Nanobody mutations at the surface of a DHHA1 domain-containing protein

A loop lysine marks the binding site on the target, a DHHA1 domain-containing protein from Mycoplasmatota. The starting nanobody meets it with both a phenylalanine ring and a glutamate, while also contacting a nearby glycine-rich loop, a strand and helices. All effects on binding described here, like the structures behind them, come from computation rather than experiment.

Target sequence: MAYYDKVVPTDVVSMAADEILRTAGRKAAFVIAKMSDEKGYKLSARGIETNVQVIAEAVGGGGHFASAAARTKEPLKVFVENIRQAIIDKKEG

Starting nanobody: QVQLQESGGGLVQAGGSLRLSCVASGRGARIYSAVWFRQAPGKERKFVAAIGPGVTEYAESVKGRFTISRDNAKNTVHLQMNSLKPEDTAVYYCHSNLPGLPGEYWGKGTQVTVSS

Residues are numbered sequentially along each chain, without an antibody numbering scheme. Every mutation is in the nanobody, and the parent is the best design at the time of each trial.

Trial 1. The mutation is S to D at position 33 in CDR1, where serine hydrogen-bonds to target E74 and N82. The variant is expected to be a weaker binder than the parent. It has no reliable modelled pose, but a carboxylate would probably repel E74 and could not donate a hydrogen bond as the hydroxyl does.

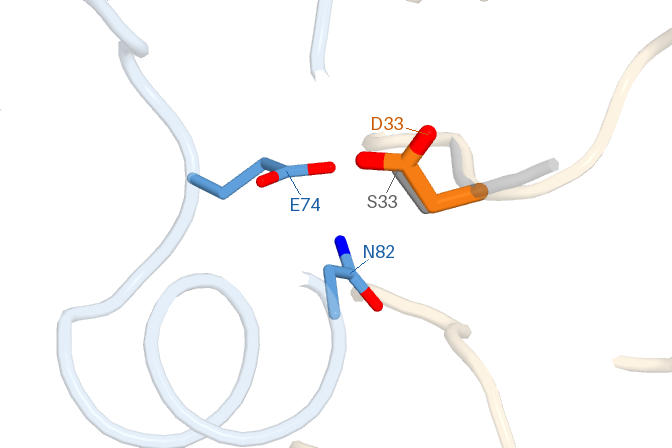
S to D at position 33, overlaid on the parent's pose, with the old side chain gray, the new one orange and target E74 and N82 blue. Here and below, any dashes link polar atoms that lie close in one sampled model; the description keeps to bonds found in a majority of the models.

Trial 2. G to S at position 52 in CDR2 accompanies N to K at position 97 in CDR3. The glycine grazes target N82, while the asparagine hydrogen-bonds to target T72 and the backbone of V59 and R71. A weaker binder is expected. The new contacts are uncertain. Lysine may be unable to reproduce the amide's bonds, although the serine could also contribute.

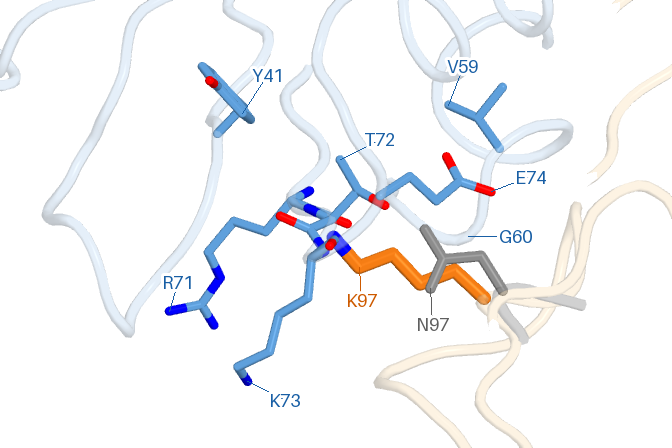
N to K at position 97, overlaid on the parent's pose, near target V59, R71 and T72.

Trial 3. S to T at position 33 adds a methyl group to the residue that bonds with target E74 and N82. This design is expected to be a weaker binder. Its placement is unreliable, but since the hydroxyl survives, the result suggests little room for a branched side chain.

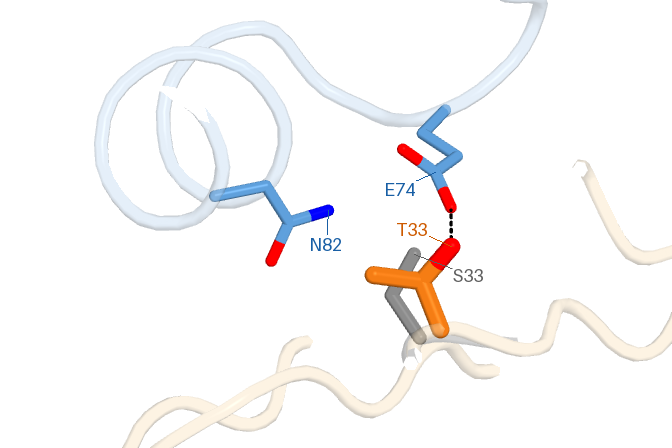
S to T at position 33, with target E74 and N82.

Trial 4. In CDR2, A to S at position 50 alters a methyl group resting against target V78. The expectation is a weaker binder. No dependable pose emerges, though a hydroxyl on this nonpolar patch could lose its water without finding a bonding partner.

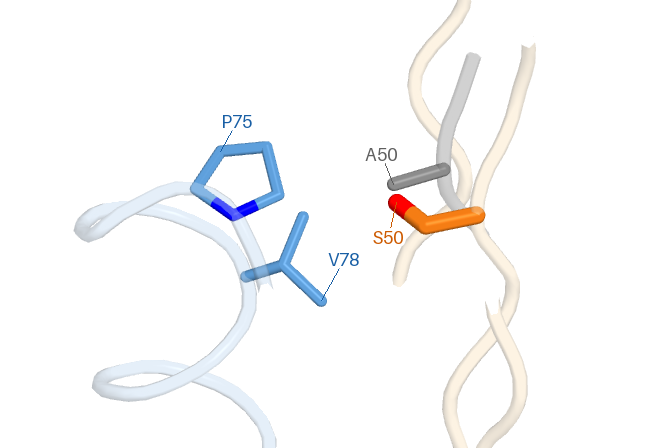
A to S at position 50, with target P75 and V78.

Trial 5. This trial pairs Y to F at position 32 in CDR1 with G to L at position 100 in CDR3. The tyrosine lies against target N82 and hydrogen-bonds to the backbone of N82 and A86; the glycine shares a backbone hydrogen bond with target E57. The variant is expected to bind about equally well, and the parent stays. Binder F32 loses the hydrogen bonds but contacts target N82 and Q85, while L100 keeps its backbone bond and adds packing against target E57. The mutations may each be neutral or may offset one another.

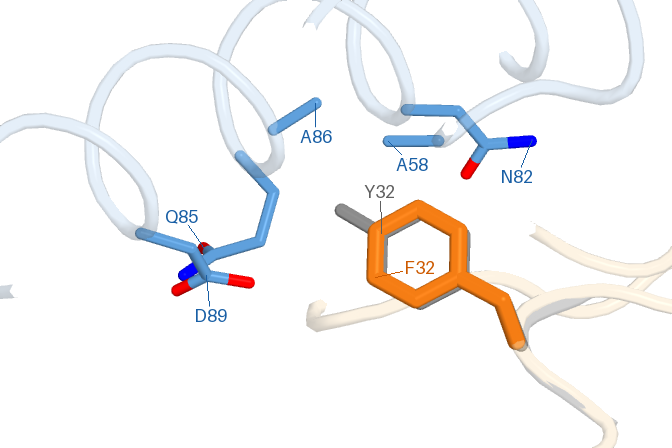
Y to F at position 32, with target N82, Q85 and A86.

Trial 6. H to D at position 95 changes a CDR3 residue in slight contact with target K73. The result is expected to be a weaker binder. Although an acid near lysine looks attractive, the variant cannot be placed with confidence, and the contacts do not explain the loss.

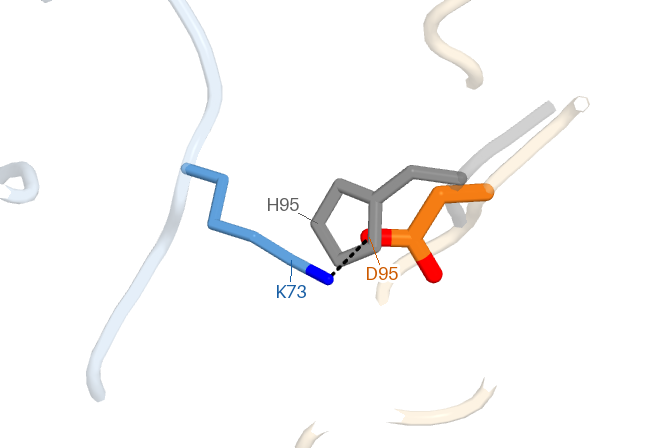
H to D at position 95, with target K73.

Trial 7. Y to V at position 32 comes with E to K at position 104 in CDR3. The tyrosine bonds to the target backbone at N82 and A86, and the glutamate forms a salt bridge with target K73. Together they are expected to give a weaker binder. The geometry is unresolved. Repulsion between the lysines is a plausible cause, as is valine's shorter reach.

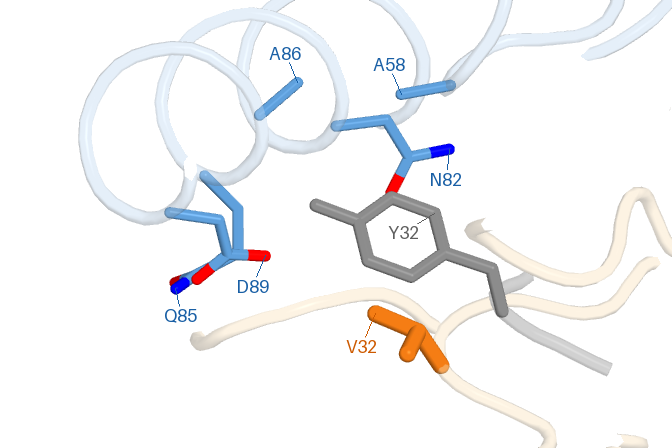
Y to V at position 32, with target N82, Q85 and A86.

Trial 8. V to M at position 55 replaces a CDR2 side chain seated on target V78 and E81. The methionine variant is expected to be a weaker binder. Its contacts cannot be assigned, but a long, flexible chain may fit this helix surface less well than a compact, branched one.

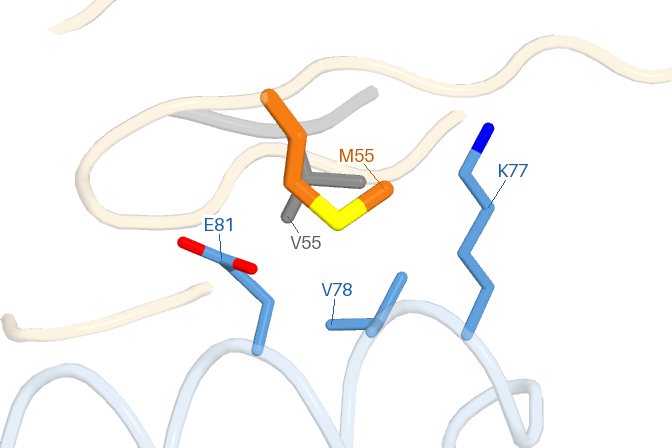
V to M at position 55, with target K77, V78 and E81.

Trial 9. N to A at position 97 changes the residue that hydrogen-bonds to target V59, R71 and T72. A weaker binder is expected from this single mutation. There is no trustworthy pose, but alanine has no polar side chain, which suggests that the amide's bonds matter.

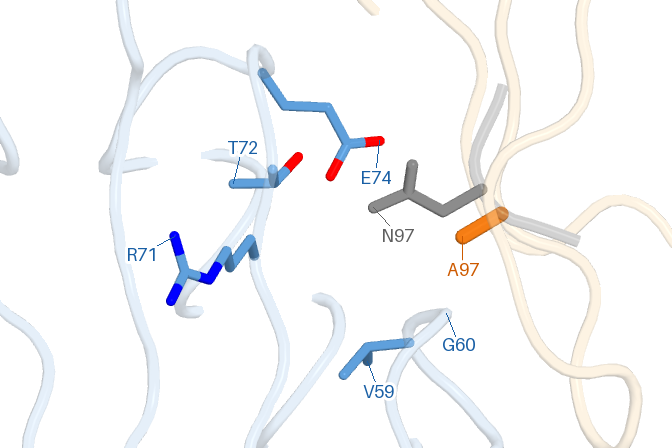
N to A at position 97, with target V59, R71 and T72.

Trial 10. The mutation is P to F at position 102 in CDR3, where proline only brushes target G60. The variant is expected to be a stronger binder and becomes the parent. The new ring rests on target G61. Glycines leave their backbone exposed, probably offering a flat surface that suits an aromatic side chain.

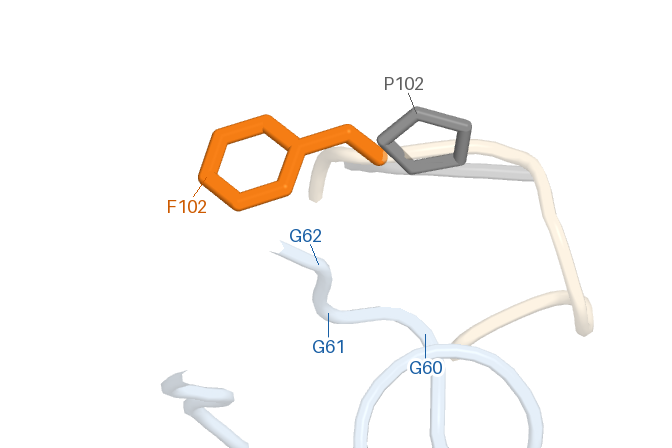
P to F at position 102, with target G60, G61 and G62.

Trial 11. S to E at position 33 replaces the hydroxyl that links target E74 and N82. This is expected to be a far weaker binder than the parent. No convincing pose is found. Glutamate combines negative charge with extra bulk, the two liabilities suggested by aspartate and threonine here.

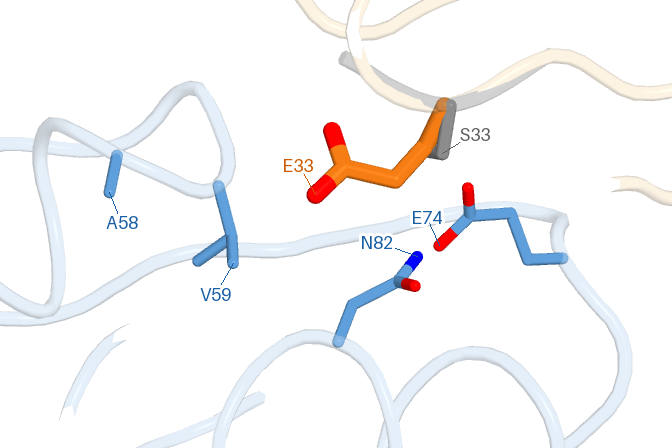
S to E at position 33, overlaid on the parent's pose, with target E74 and N82.

Trial 12. P to L at position 53 in CDR2 is combined with G to D at position 100. The proline lies against target Q85, and the glycine bonds to the backbone of target E57. The pair is expected to make a much weaker binder. With the pose uncertain, neither mutation can be singled out, but losing proline's rigidity could reshape CDR2.

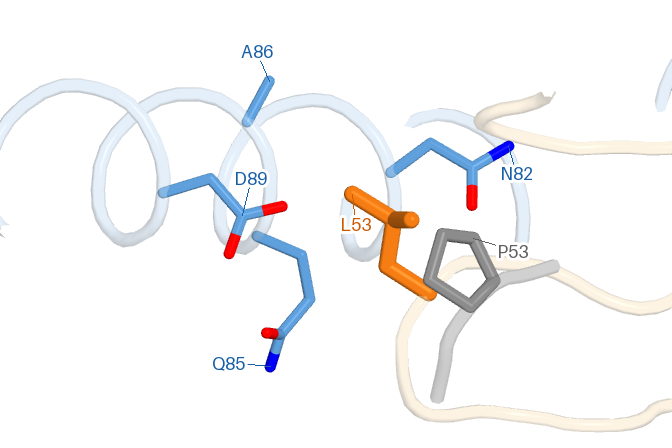
P to L at position 53, with target N82 and Q85.

Trial 13. The mutations are E to N at position 57 in CDR2 and G to F at position 100. Binder E57 contacts target K77 and V78, forming a salt bridge with the lysine; binder G100 bonds to the backbone of target E57. The design is expected to be a weaker binder. Its contacts are unclear, and the cause may be reduced contact around K77, the bulky new ring, or both.

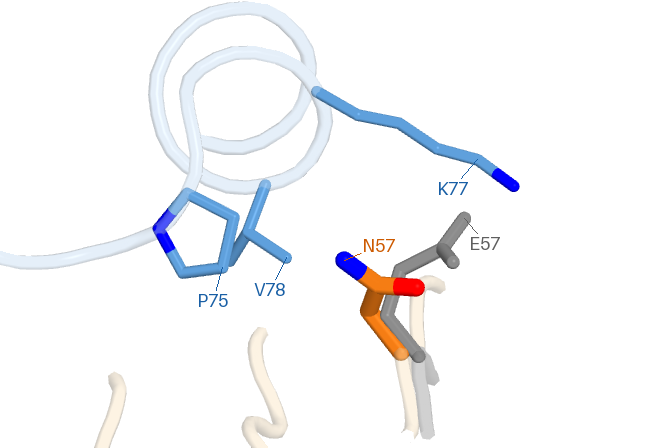
E to N at position 57, with target P75, K77 and V78.

Trial 14. P to L at position 99 exchanges a CDR3 residue that sits against target A58. A far weaker binder is expected. The complex cannot be modelled confidently. Because leucine is also nonpolar, proline's compact shape or its restraint on the loop is probably what counts.

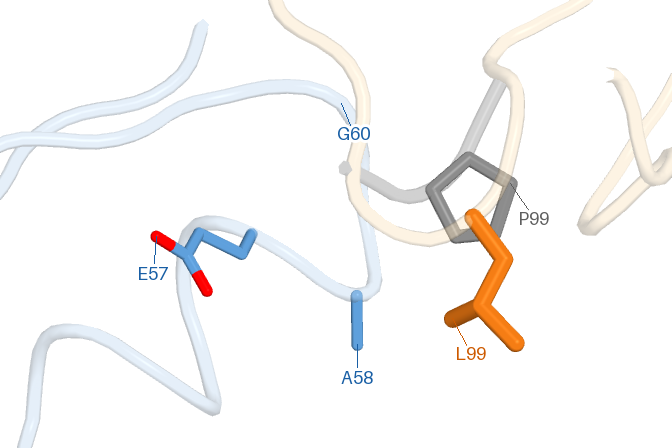
P to L at position 99, overlaid on the parent's pose, with target E57, A58 and G60.

Trial 15. V to T at position 35 in CDR1 joins L to D at position 98 in CDR3. The valine packs against target E74, and the leucine lightly touches target G60. This combination is expected to be a weaker binder. It lacks a dependable pose. A charge in place of leucine might disturb CDR3, but the trial does not separate the mutations.

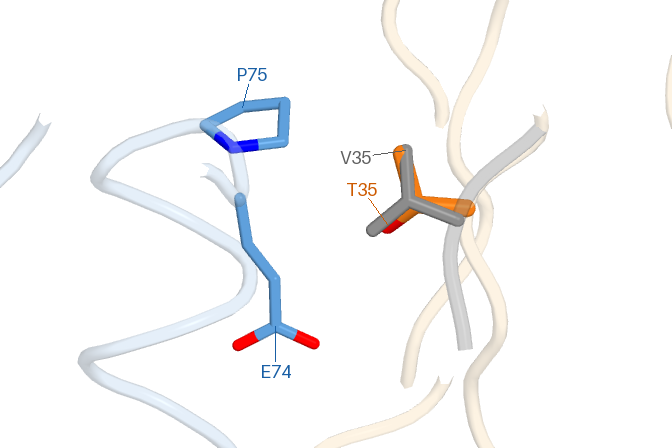
V to T at position 35, with target E74 and P75.

Trial 16. Y to R at position 32 is paired with V to I at position 55. The tyrosine bonds to the backbone of target N82 and A86, and the valine contacts target V78 and E81. The variant is expected to be a stronger binder, and both mutations carry forward. Binder R32 lies along target N82 and forms a salt bridge with D89, while I55 extends its packing to target K77. Elsewhere, binder P53 gains contact with target E81 and N82, and binder H95 with target K73, although binder E57 loses its salt bridge. The new charge pair and the larger branched side chain may both help.

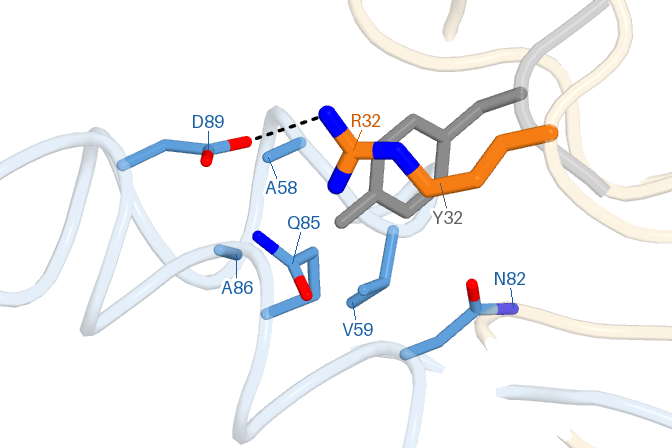
Y to R at position 32, with target N82, A86 and D89.

Trial 17. N to Q at position 97 accompanies G to D at position 100. In this parent, the asparagine bonds to target T72 and the R71 backbone, and the glycine to the backbone of target E57. A comparable binder is expected, so the parent is retained. Both new residues preserve those bonds, and Q97 adds one to the target V59 backbone, while binder E44 comes near the like-charged target E38. Retaining an amide may explain why glutamine is tolerated in this pair. The tolerance of D100 also points toward position 53 in trial 12, although the parents differ.

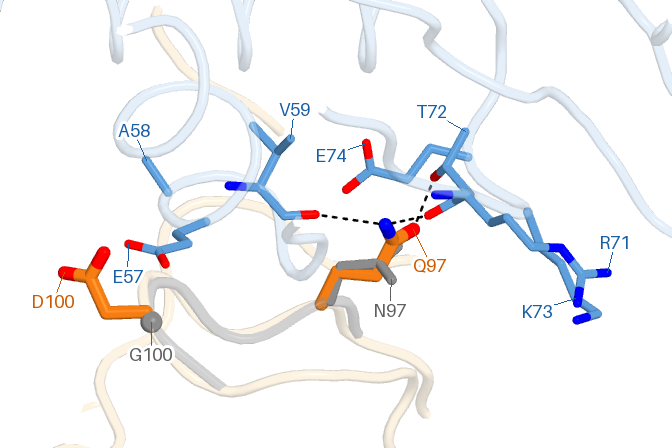
N to Q at position 97 and G to D at position 100, with target E57, V59, R71 and T72.

Trial 18. L to N at position 98 alters the leucine that skims target G60. The outcome is expected to be a weaker binder. Asparagine makes no consistent target contact. So little contact is lost that leucine's role may instead be to support the shape of CDR3, which would also fit trial 15.

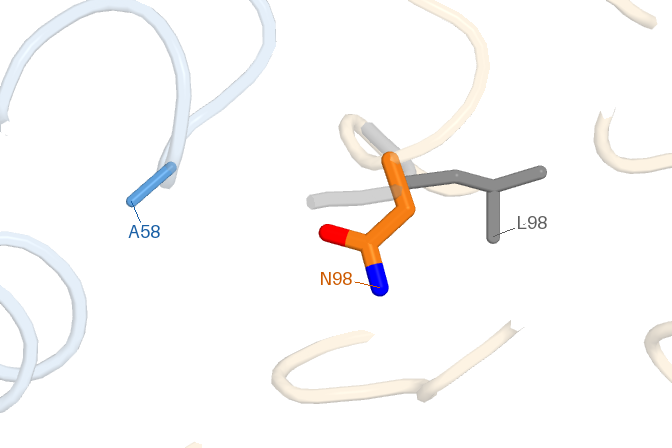
L to N at position 98, with target A58.

Trial 19. V to T at position 35 is combined with G to R at position 100. The valine rests on target E74, and the glycine shares its backbone bond with target E57. This design is expected to be a stronger binder and replaces the parent. Binder T35 only grazes target E74 and P75, and R100 keeps the backbone bond. Binder R32 gains hydrogen bonds to target N82 and packing against A86, while binder P53 loses contact with target E81. The closer fit of R32 may contribute, but neither mutation alone can be credited.

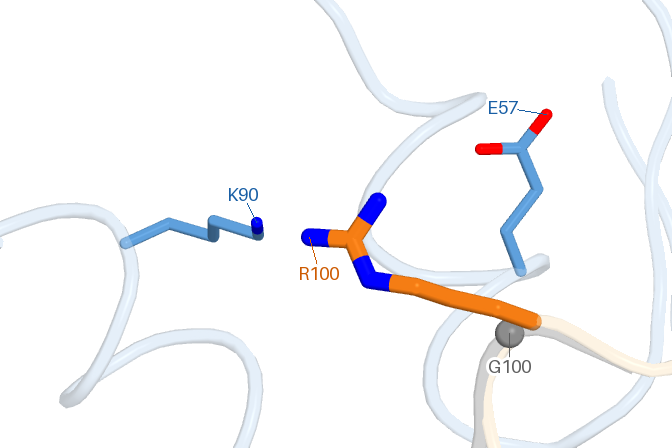
G to R at position 100, with target E57 and K90.

The best design comes from trial 19 and differs from the start by R32, T35, I55, R100 and F102. It is expected to be a far stronger binder than the starting nanobody, with moderate confidence in its modelled interface.

Final nanobody: QVQLQESGGGLVQAGGSLRLSCVASGRGARIRSATWFRQAPGKERKFVAAIGPGITEYAESVKGRFTISRDNAKNTVHLQMNSLKPEDTAVYYCHSNLPRLFGEYWGKGTQVTVSS

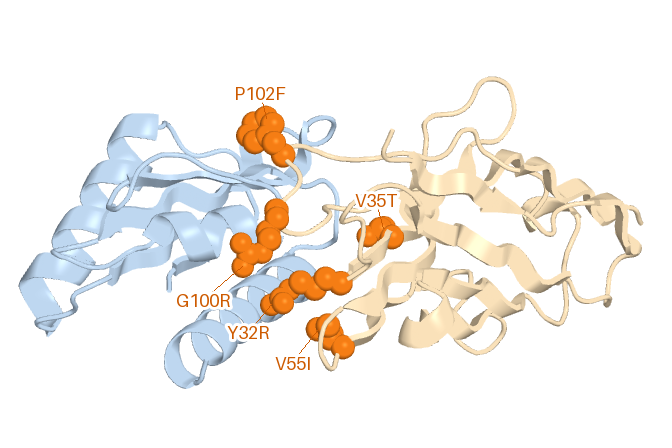
The final complex, with the target pale blue, the nanobody pale orange and side chains that differ from the start as orange spheres.

The predictions favor a closely fitted polar core: serine at binder position 33 for target E74 and N82, and an amide at 97 for target T72 and the R71 backbone. Target K73 is surrounded by binder F37, H95 and W106 and paired with E104. Around this core, they favor an aromatic ring at 102 against the glycine loop and, tested together, arginine at 32 reaching target D89 and isoleucine at 55 against target K77, V78 and E81. Position 100 bonds through its backbone and accepts several side chains, with arginine favored in combination with threonine at 35.

The predictions also favor keeping alanine at 50, leucine at 98, proline at 99 and probably proline at 53. They argue against acid or added bulk at 33, methionine at 55, aspartate at 95, loss of the amide at 97 and, less certainly, a charge reversal at 104.